# Minibinder replacements against methylated-DNA--[protein]-cysteine S-methyltransferase

The target is methylated-DNA--[protein]-cysteine S-methyltransferase.

Target sequence: MSTNPDFFDRVYQVVEAIPHGRVTTYGHIARHLGLASSARTVGWALGSAGASHLPCHRVVNRFGALTGRMKFRTPFAMEESLRSEGVTFLDDGTVDLSLHLWDPGEPDG

Starting binder: SEEIISIQRRIYRLMVNFLAEAKRFYRGELNKIKGLKKAEKKTKEAYKYYMKYVNGERTQKVVDKFMDAADDFFDLLNRLARQ

Structure prediction before any mutation:
């Protein structure tokens, strides 16, 4: 058992567990970790160098919008990665959360 | 609370590190100087609100102002990368 993972490390552990072809939200991660007001701090953890090897393209905002897209090599890389995994989008450019949302608090998630 | 202070401290250290990396990466690029100065100002703003929180002004408004400065900093660095 880890004796002292900080909040950023705990965020990374959740993101590593997001299944291929699924997404989660900054808010679901924050709620799972017990910091409901911390969706913004989750975004900061995902934008740091510690997250560079993780599937951060699978984290979207509460509407399914790719608000983190500017953190990737091109503005289109996040969407391209998600589409390559079979993730579908609504007409407004958001992920279809009804099909793809993964909640880290779910038993089978 | 102590967890909020720890998170703010970690974010501030990231901002300082990102700024140092950006200054090194863009060394000699005259079109980046103004943006780097703006980003540095945001690190000073974040530190100000971090210290307000540490010193007892522990309100959601102070937390929000810290995060606003941090988010503005990130946006400024993204704009630099797109130039």
């Amino acid at each position: 058992m880890s004796t002292n993972p900080d909040f950023f490390d705990r965020v990374y552990q959740v993101v590593e567990a997001i299944p291929h072809g699924r997404v989660t939200t900054y808010g679901h991660i924050a709620r799972h970790l017990g910091l409901a007001s911390s969706a913004r701090t989750v975004g900061w953890a995902l934008g740091s160098a510690g997250a560079s090897h993780l599937p951060c393209h699978r984290v979207v905002n509460r509407f399914g919008a790719l608000t983190g897209r500017m953190k990737f090599r091109t503005p289109f890389a996040m969407e391209e990665s998600l589409r390559s995994e079979g993730v579908t989008f609504l007409d407004d450019g958001t992920v279809d959360l009804s099909l793809h949302l993964w909640d880290p608090g779910e038993p089978d998630g | 609370s102590e967890e909020i202070i720890s998170i703010q401290r970690r974010i501030y250290r990231l901002m300082v590190n990102f700024l140092a990396e950006a200054k090194r990466f863009y060394r000699g690029e005259l079109n980046k100087i103004k943006g780097l100065k703006k980003a540095e100002k945001k690190t000073k703003e974040a530190y100000k609100y971090y210290m307000k929180y540490v010193n007892g002004e522990r309100t959601q408004k102070v937390v929000d102002k810290f995060m606003d400065a941090a988010d503005d900093f990130f946006d400024l660095l993204n704009r630099l990368a797109r130039q």

All structures and binding outcomes here come from computation, not experiment.

## Trial 1: M67Y

Tyrosine replaces Met67 in helix 3 of the starting binder, whose position on the target is too uncertain to assign contacts. Predicted affinity after M67Y stands below that of the start, which remains the running best. The variant has no reliable placement either, so the drop is unexplained.

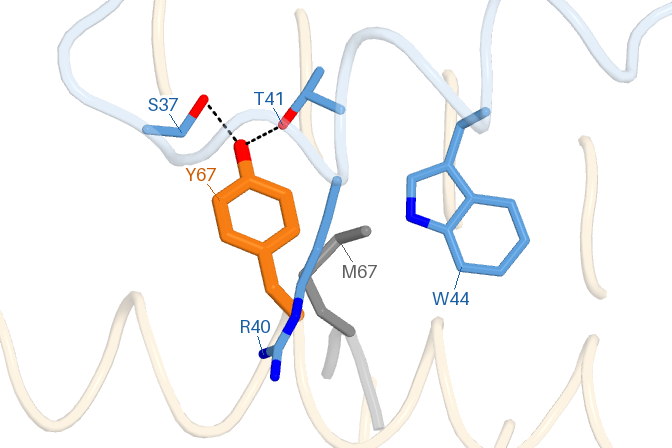
M67Y, with the old side chain in gray, the new one in orange, and target Ser37, Arg40, Thr41 and Trp44 in blue. In every panel, a dashed line is a polar contact in that particular model; some don't hold up in repeat predictions, and the text doesn't count them.

## Trial 2: A70K

The binder's small Ala70, in helix 3 and without assignable contacts, becomes a long, positively charged lysine. Modelled binding after A70K is worse than that of the running best. Docking remains uncertain and offers no structural reason.

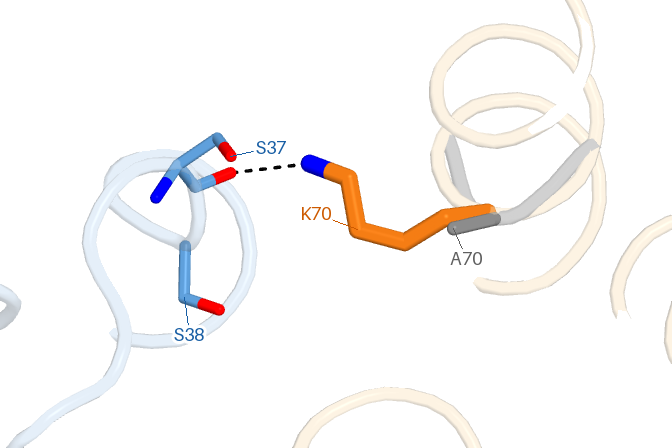
A70K with target Ser37 and Ser38, the old binder laid onto the new pose.

## Trial 3: D68F

Phenylalanine puts an aromatic ring in place of the charge of binder Asp68, in helix 3, whose partners are likewise unknown. The binder with D68F is predicted to underperform the running best. No dependable complex emerges to show why, and the starting sequence stays.

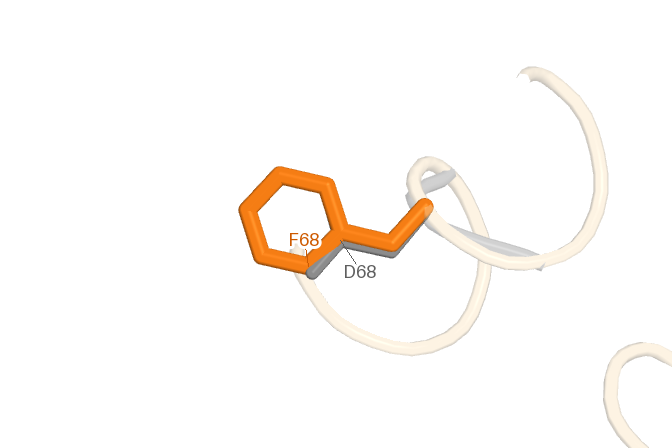
D68F, the old binder laid onto the new pose, with no target residue near enough to draw.

## Trial 4: L14M

Leu14, in binder helix 1 and with no established contacts, becomes methionine. The L14M mutant is expected to bind the target more avidly than the running best, and takes its place. The binder now has a well-defined position, with Met14 against target Phe8, Trp44 and Ser48. An unbranched, flexible side chain may fit these aromatic rings better than a forked one.

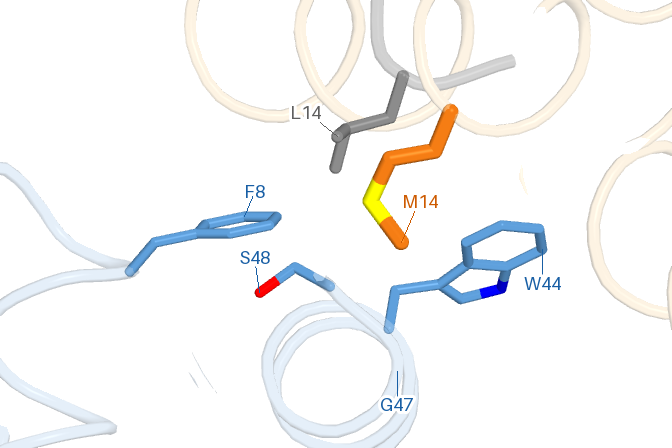
L14M with target Phe8, Trp44, Gly47 and Ser48.

## Trial 5: Q8H, R10K and L80A

In binder helix 1, Gln8 becomes histidine and Arg10 lysine, while Leu80 in helix 3 becomes alanine. Only Arg10 consistently meets the target, forming a salt bridge to its Asp6 and resting on its Phe8. Predicted affinity stands above that of the running best, and all three replacements carry forward. Lys10 keeps the same partners, and His8 and Ala80 make no lasting contact. The contacts do not explain the gain, and no single replacement can take the credit.

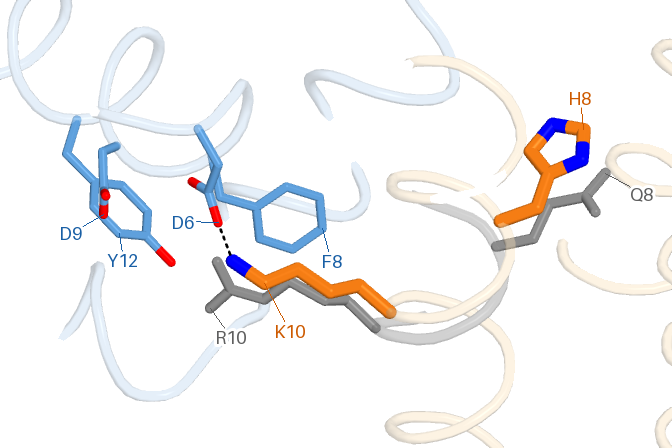
R10K and Q8H with target Asp6, Phe8, Asp9 and Tyr12.

## Trial 6: K41R

Arginine replaces Lys41, a residue of binder helix 2 with no stable target partner. Computed binding after K41R is on par with that of the running best, which is retained. Arg41 finds no partner either, so keeping the charge outside the interface probably changes little.

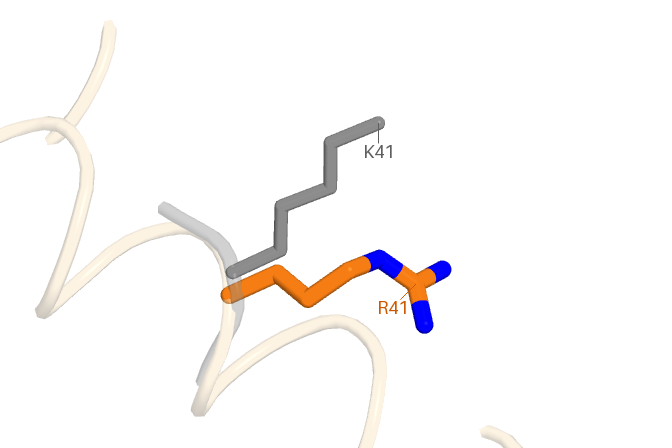
K41R, with no target residue close enough to show.

## Trial 7: F18N

Phe18 in binder helix 1, which lies against target Trp44, becomes asparagine. The binder with F18N underperforms the running best in the prediction and is set aside. Asn18 has no persistent target contact, suggesting that a small polar amide cannot cover the tryptophan as the ring does.

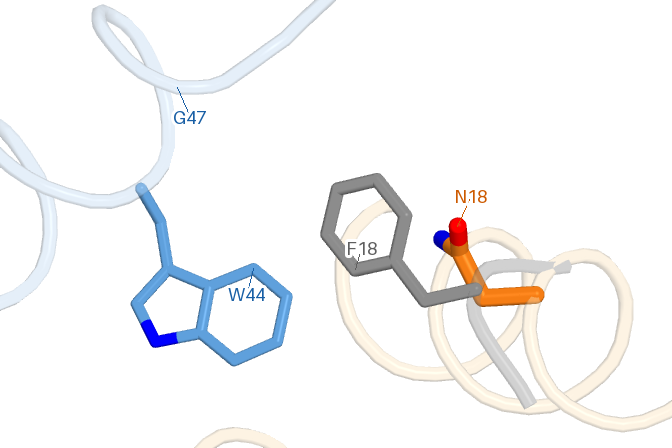
F18N with target Trp44 and Gly47.

## Trial 8: D64K

Lysine replaces Asp64 in binder helix 3, which only grazes target Arg40. The D64K mutant is expected to bind far less avidly than the running best, so Asp64 stays. Lys64 also just brushes Arg40, and direct contact does not account for the loss. Charges act over a distance, however, and the reversal plausibly turns attraction into repulsion.

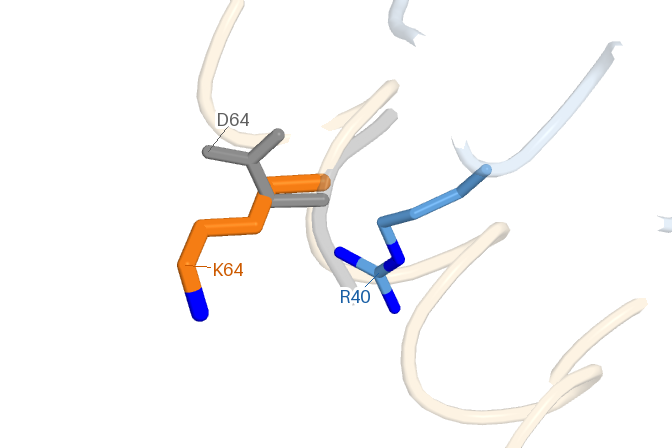
D64K with target Arg40.

## Trial 9: F74K

Phe74 in binder helix 3, resting against target Trp44 and Met70, becomes lysine. Predicted affinity after F74K stands above that of the running best, and the replacement is kept. Lys74 retains the Trp44 contact but leaves Met70. Its long hydrocarbon stem may cover the ring while its charged tip stays in water, though the contacts alone do not explain the gain.

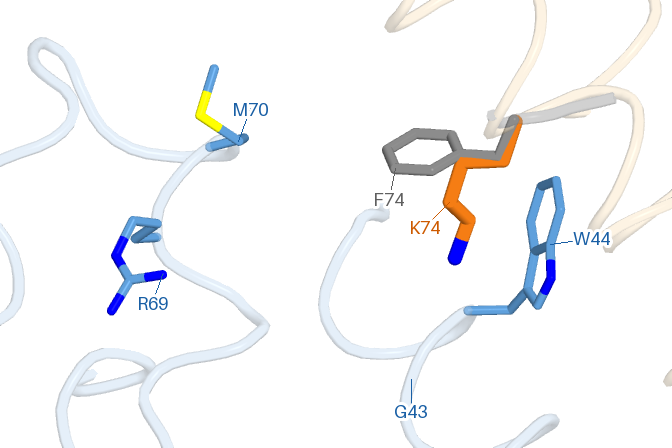
F74K with target Gly43, Trp44, Arg69 and Met70.

## Trial 10: K44D, D68K and K74Y

Binder Lys44, in helix 2 with no regular target contact, becomes aspartate. In helix 3, lysine replaces Asp68, which forms a salt bridge with target Arg40, and tyrosine replaces Lys74, which leans on target Trp44. Modelled binding is far worse than that of the running best, and none is kept. The binder can no longer be placed reliably. Charge reversal beside Arg40 is a plausible cause, but cannot be separated from the other replacements.

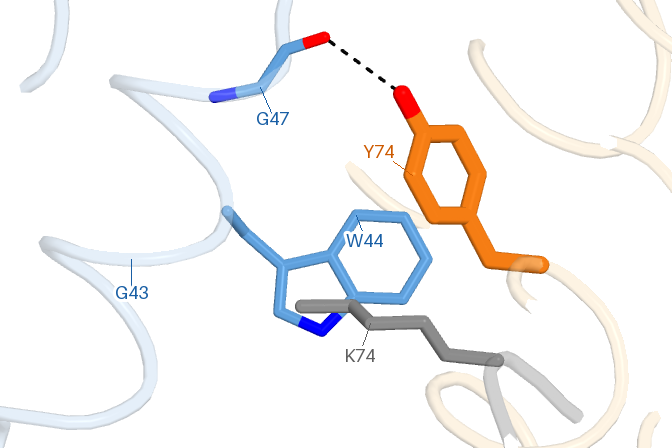
K74Y with target Gly43, Trp44 and Gly47.

## Trial 11: K74Q

Binder Lys74, lying on target Trp44, becomes a neutral glutamine. The binder with K74Q is predicted to underperform the running best and is dropped. Gln74 touches target Trp44 and Gly47, and hydrogen-bonds to their backbones and to target Lys71.

Contacts shift elsewhere too. Binder Phe18 reaches target Ser48, binder Met67 meets target Trp44, and binder Ala70 gains a backbone hydrogen bond with that tryptophan. Meanwhile, binder Met14 leaves target Ser48, binder Met67 loses its backbone hydrogen bond with target Arg40, and binder Asp71 loses its hydrogen bond to target Trp44. The new interactions may be worth less than those they displace.

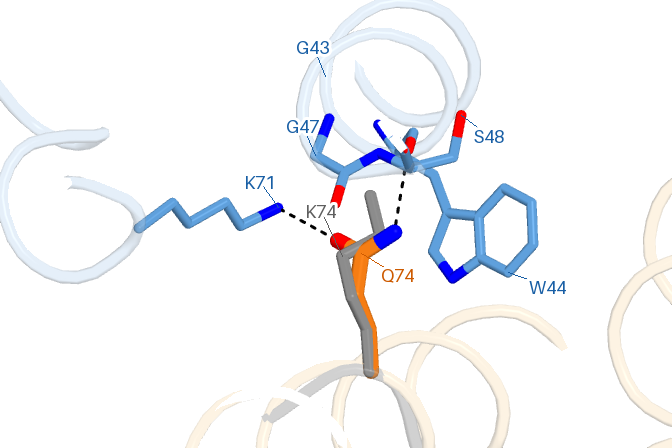
K74Q with target Gly43, Trp44, Gly47, Ser48 and Lys71, the old binder laid onto the new pose.

## Trial 12: I11F

Phenylalanine replaces Ile11, which sits against target Trp44 from binder helix 1. The I11F mutant is expected to bind much less avidly than the running best, so isoleucine stays. The model no longer settles on a trustworthy complex. The larger, rigid ring may crowd a closely fitted site.

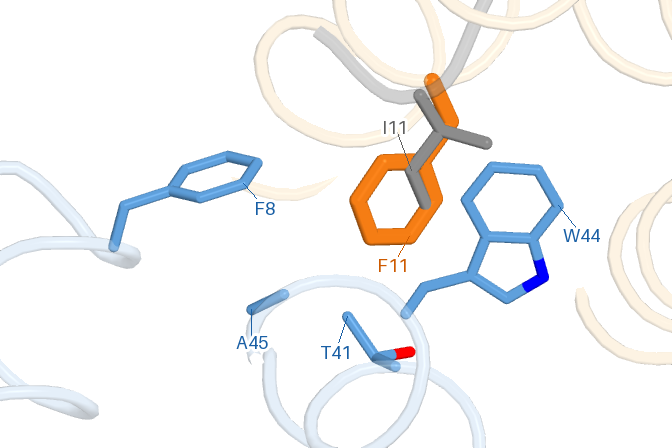
I11F with target Phe8, Thr41, Trp44 and Ala45.

## Trial 13: K74V

Binder Lys74, in contact with target Trp44, becomes valine. Computed affinity after K74V stands below that of the running best, which keeps its lysine. Val74 still touches Trp44. Since phenylalanine and glutamine also reach that ring and also trail lysine, the preference may reflect length and positive charge together.

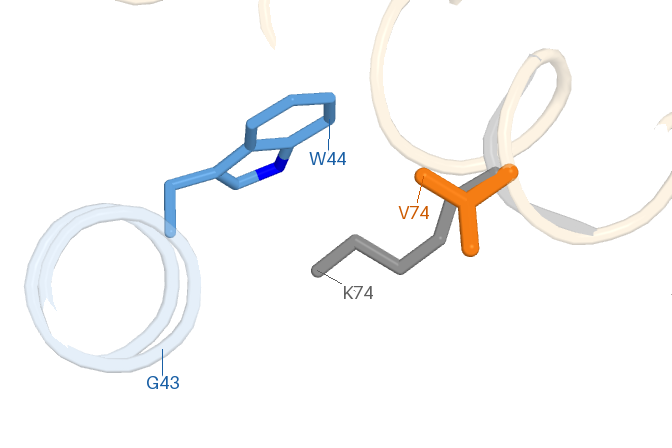
K74V with target Gly43 and Trp44.

## Trial 14: I11V, D64H and D71N

Binder Ile11, against target Trp44, becomes valine, and binder Asp64, skimming target Arg40, becomes histidine. Asparagine replaces Asp71 in binder helix 3, which has a salt bridge to Arg40 and a hydrogen bond to Trp44. Predicted binding is worse than that of the running best, and the set is discarded.

Val11 and His64 keep the earlier contacts. Asn71 holds the hydrogen bond but touches Arg40 without a salt bridge. Binder Met67 also loses its backbone hydrogen bond with Arg40 and its contact with target Thr41. Less negative charge around Arg40 may contribute, although no replacement is isolated.

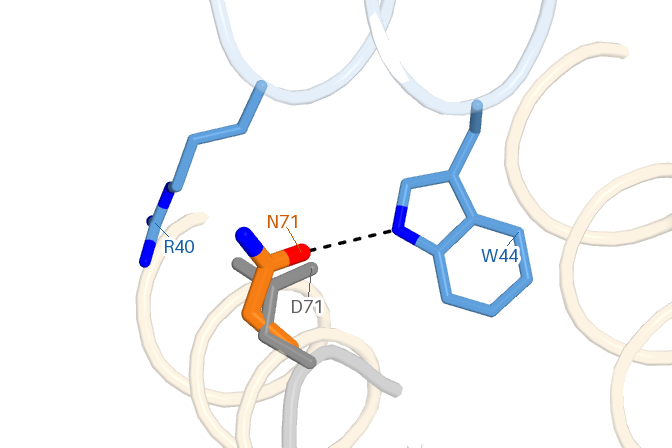
D71N with target Arg40 and Trp44.

## Trial 15: I11N, M67R and D68L

Binder Ile11, Met67 and Asp68 become asparagine, arginine and leucine, respectively. Ile11 contacts target Trp44, Met67 lies against target Arg40 and Thr41 with a backbone hydrogen bond to the former, and Asp68 pairs with the charge of Arg40. This binder is predicted to underperform the running best by a wide margin and is not kept. Its placement becomes uncertain. Lost hydrophobic contact and a more positive surface facing Arg40 could both matter.

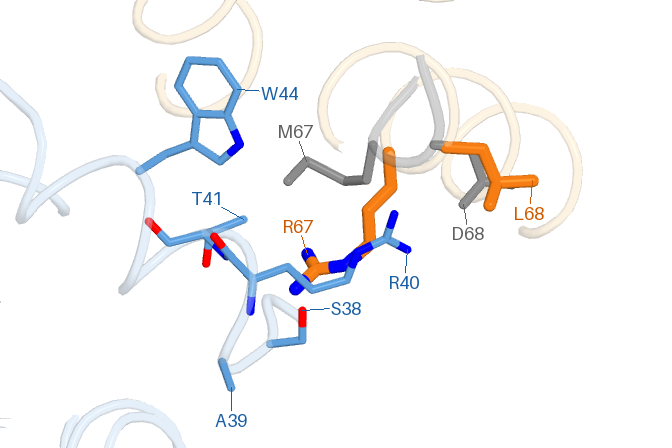
M67R and D68L with target Ser38, Ala39, Arg40, Thr41 and Trp44, the variant laid onto the earlier design's pose.

## Trial 16: K10R, F18N and I33S

Binder Lys10, which meets target Asp6 and Phe8, returns to arginine, and binder Phe18, on target Trp44, becomes asparagine. Serine replaces Ile33 in binder helix 2, which has no sustained target contact. The mutant is expected to bind about as avidly as the running best, which stays in place.

Arg10 keeps both partners and adds a hydrogen bond to target Tyr12. Asn18 and Ser33 make no lasting contact, and binder Lys74 comes near the like charge of target Lys71. F18N alone lowers predicted binding, so the other replacements may offset it, perhaps through the new hydrogen bond.

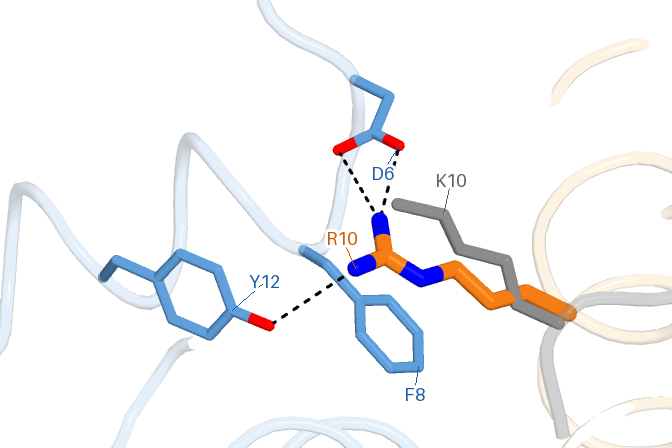
K10R with target Asp6, Phe8 and Tyr12.

## Trial 17: K10R, M14L and N78L

Binder Lys10, beside target Asp6 and Phe8, again becomes arginine. Leucine replaces both binder Met14, which touches target Phe8, Trp44 and Ser48, and binder Asn78, a helix 3 residue with no steady partner. Predicted affinity stands below that of the running best, and the set is dropped. Arg10 and Leu14 keep the same partners and Leu78 gains none, leaving the loss unexplained by contacts. It agrees with trial 4's preference for methionine without isolating it.

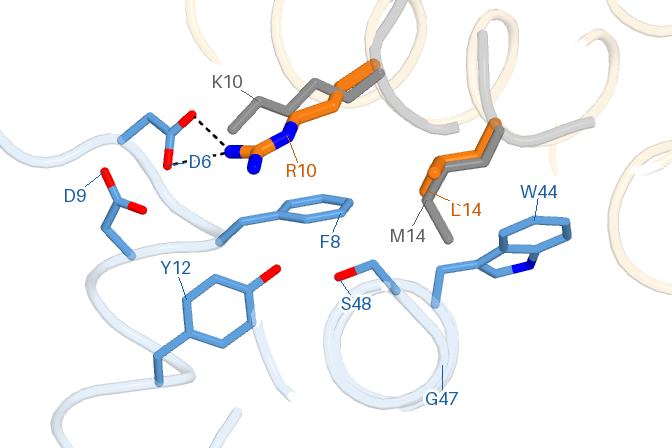
M14L and K10R with target residues including Asp6, Phe8, Trp44 and Ser48.

## Trial 18: D71R

Arginine replaces binder Asp71, which forms a salt bridge with target Arg40 and a hydrogen bond with target Trp44. Modelled binding after D71R is far worse than that of the running best, so aspartate stays. Arg71 loses both interactions and brings positive charge close to Arg40.

Binder Asp64 gains a backbone hydrogen bond with Arg40, and binder Lys74 bonds to the backbone of Trp44. However, binder Met14 and Phe18 both leave Trp44, and Met14 also leaves target Ser48. Repulsion probably shifts the binder enough to disturb its hydrophobic contacts.

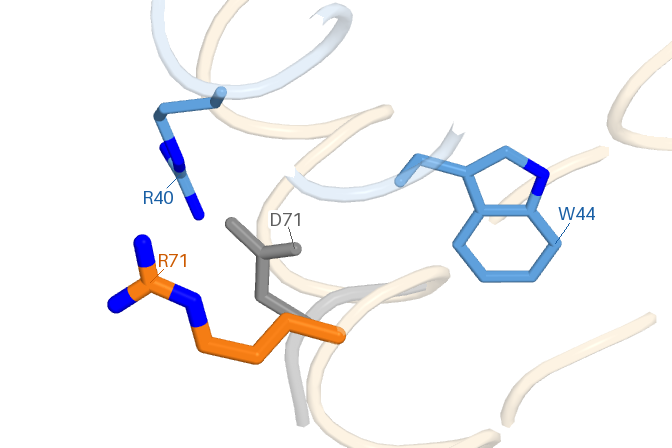
D71R with target Arg40 and Trp44.

## The design with Q8H, R10K, L14M, F74K and L80A

The overall best is the design from trial 9. It has a confidently modelled interface and is predicted to bind far better than the start.

Final binder: SEEIISIHRKIYRMMVNFLAEAKRFYRGELNKIKGLKKAEKKTKEAYKYYMKYVNGERTQKVVDKFMDAADDFKDLLNRAARQ

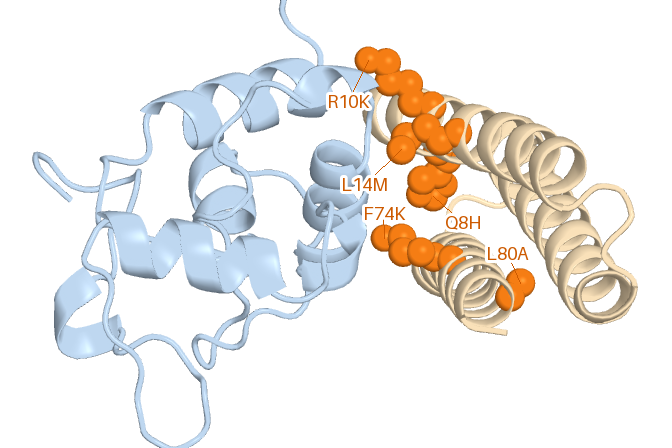
The whole final complex, with the target pale blue, the binder pale orange, and side chains that differ from the start as orange spheres.

## What this target wants from a binder

The predictions favor a fitted nonpolar surface around target Trp44, supplied by binder Ile11, Met14, Met15 and Phe18 in helix 1, and by Ala70 and probably the stem of Lys74 in helix 3. Methionine is preferred to leucine at binder position 14, and lysine to phenylalanine, glutamine or valine at 74. Phenylalanine is preferred to asparagine at 18, although its loss appears recoverable.

They also favor negative charge facing target Arg40. Binder Asp68 and Asp71 form salt bridges with it, Asp64 lies nearby, and Asp71 also hydrogen-bonds to target Trp44. Binder Met67 rests against target Arg40 and Thr41. Along helix 1, binder Lys10 pairs with target Asp6 and covers target Phe8. Binder Glu3 pairs with target Arg10, and binder Ile7 touches target Phe7 and Thr41, though neither position is tested.

The predictions argue against positive charge at binder positions 64 and 71, and probably 68, and against a bulky ring at 11. They also caution against judging a replacement by its added hydrogen bonds, which can come at the expense of contacts elsewhere.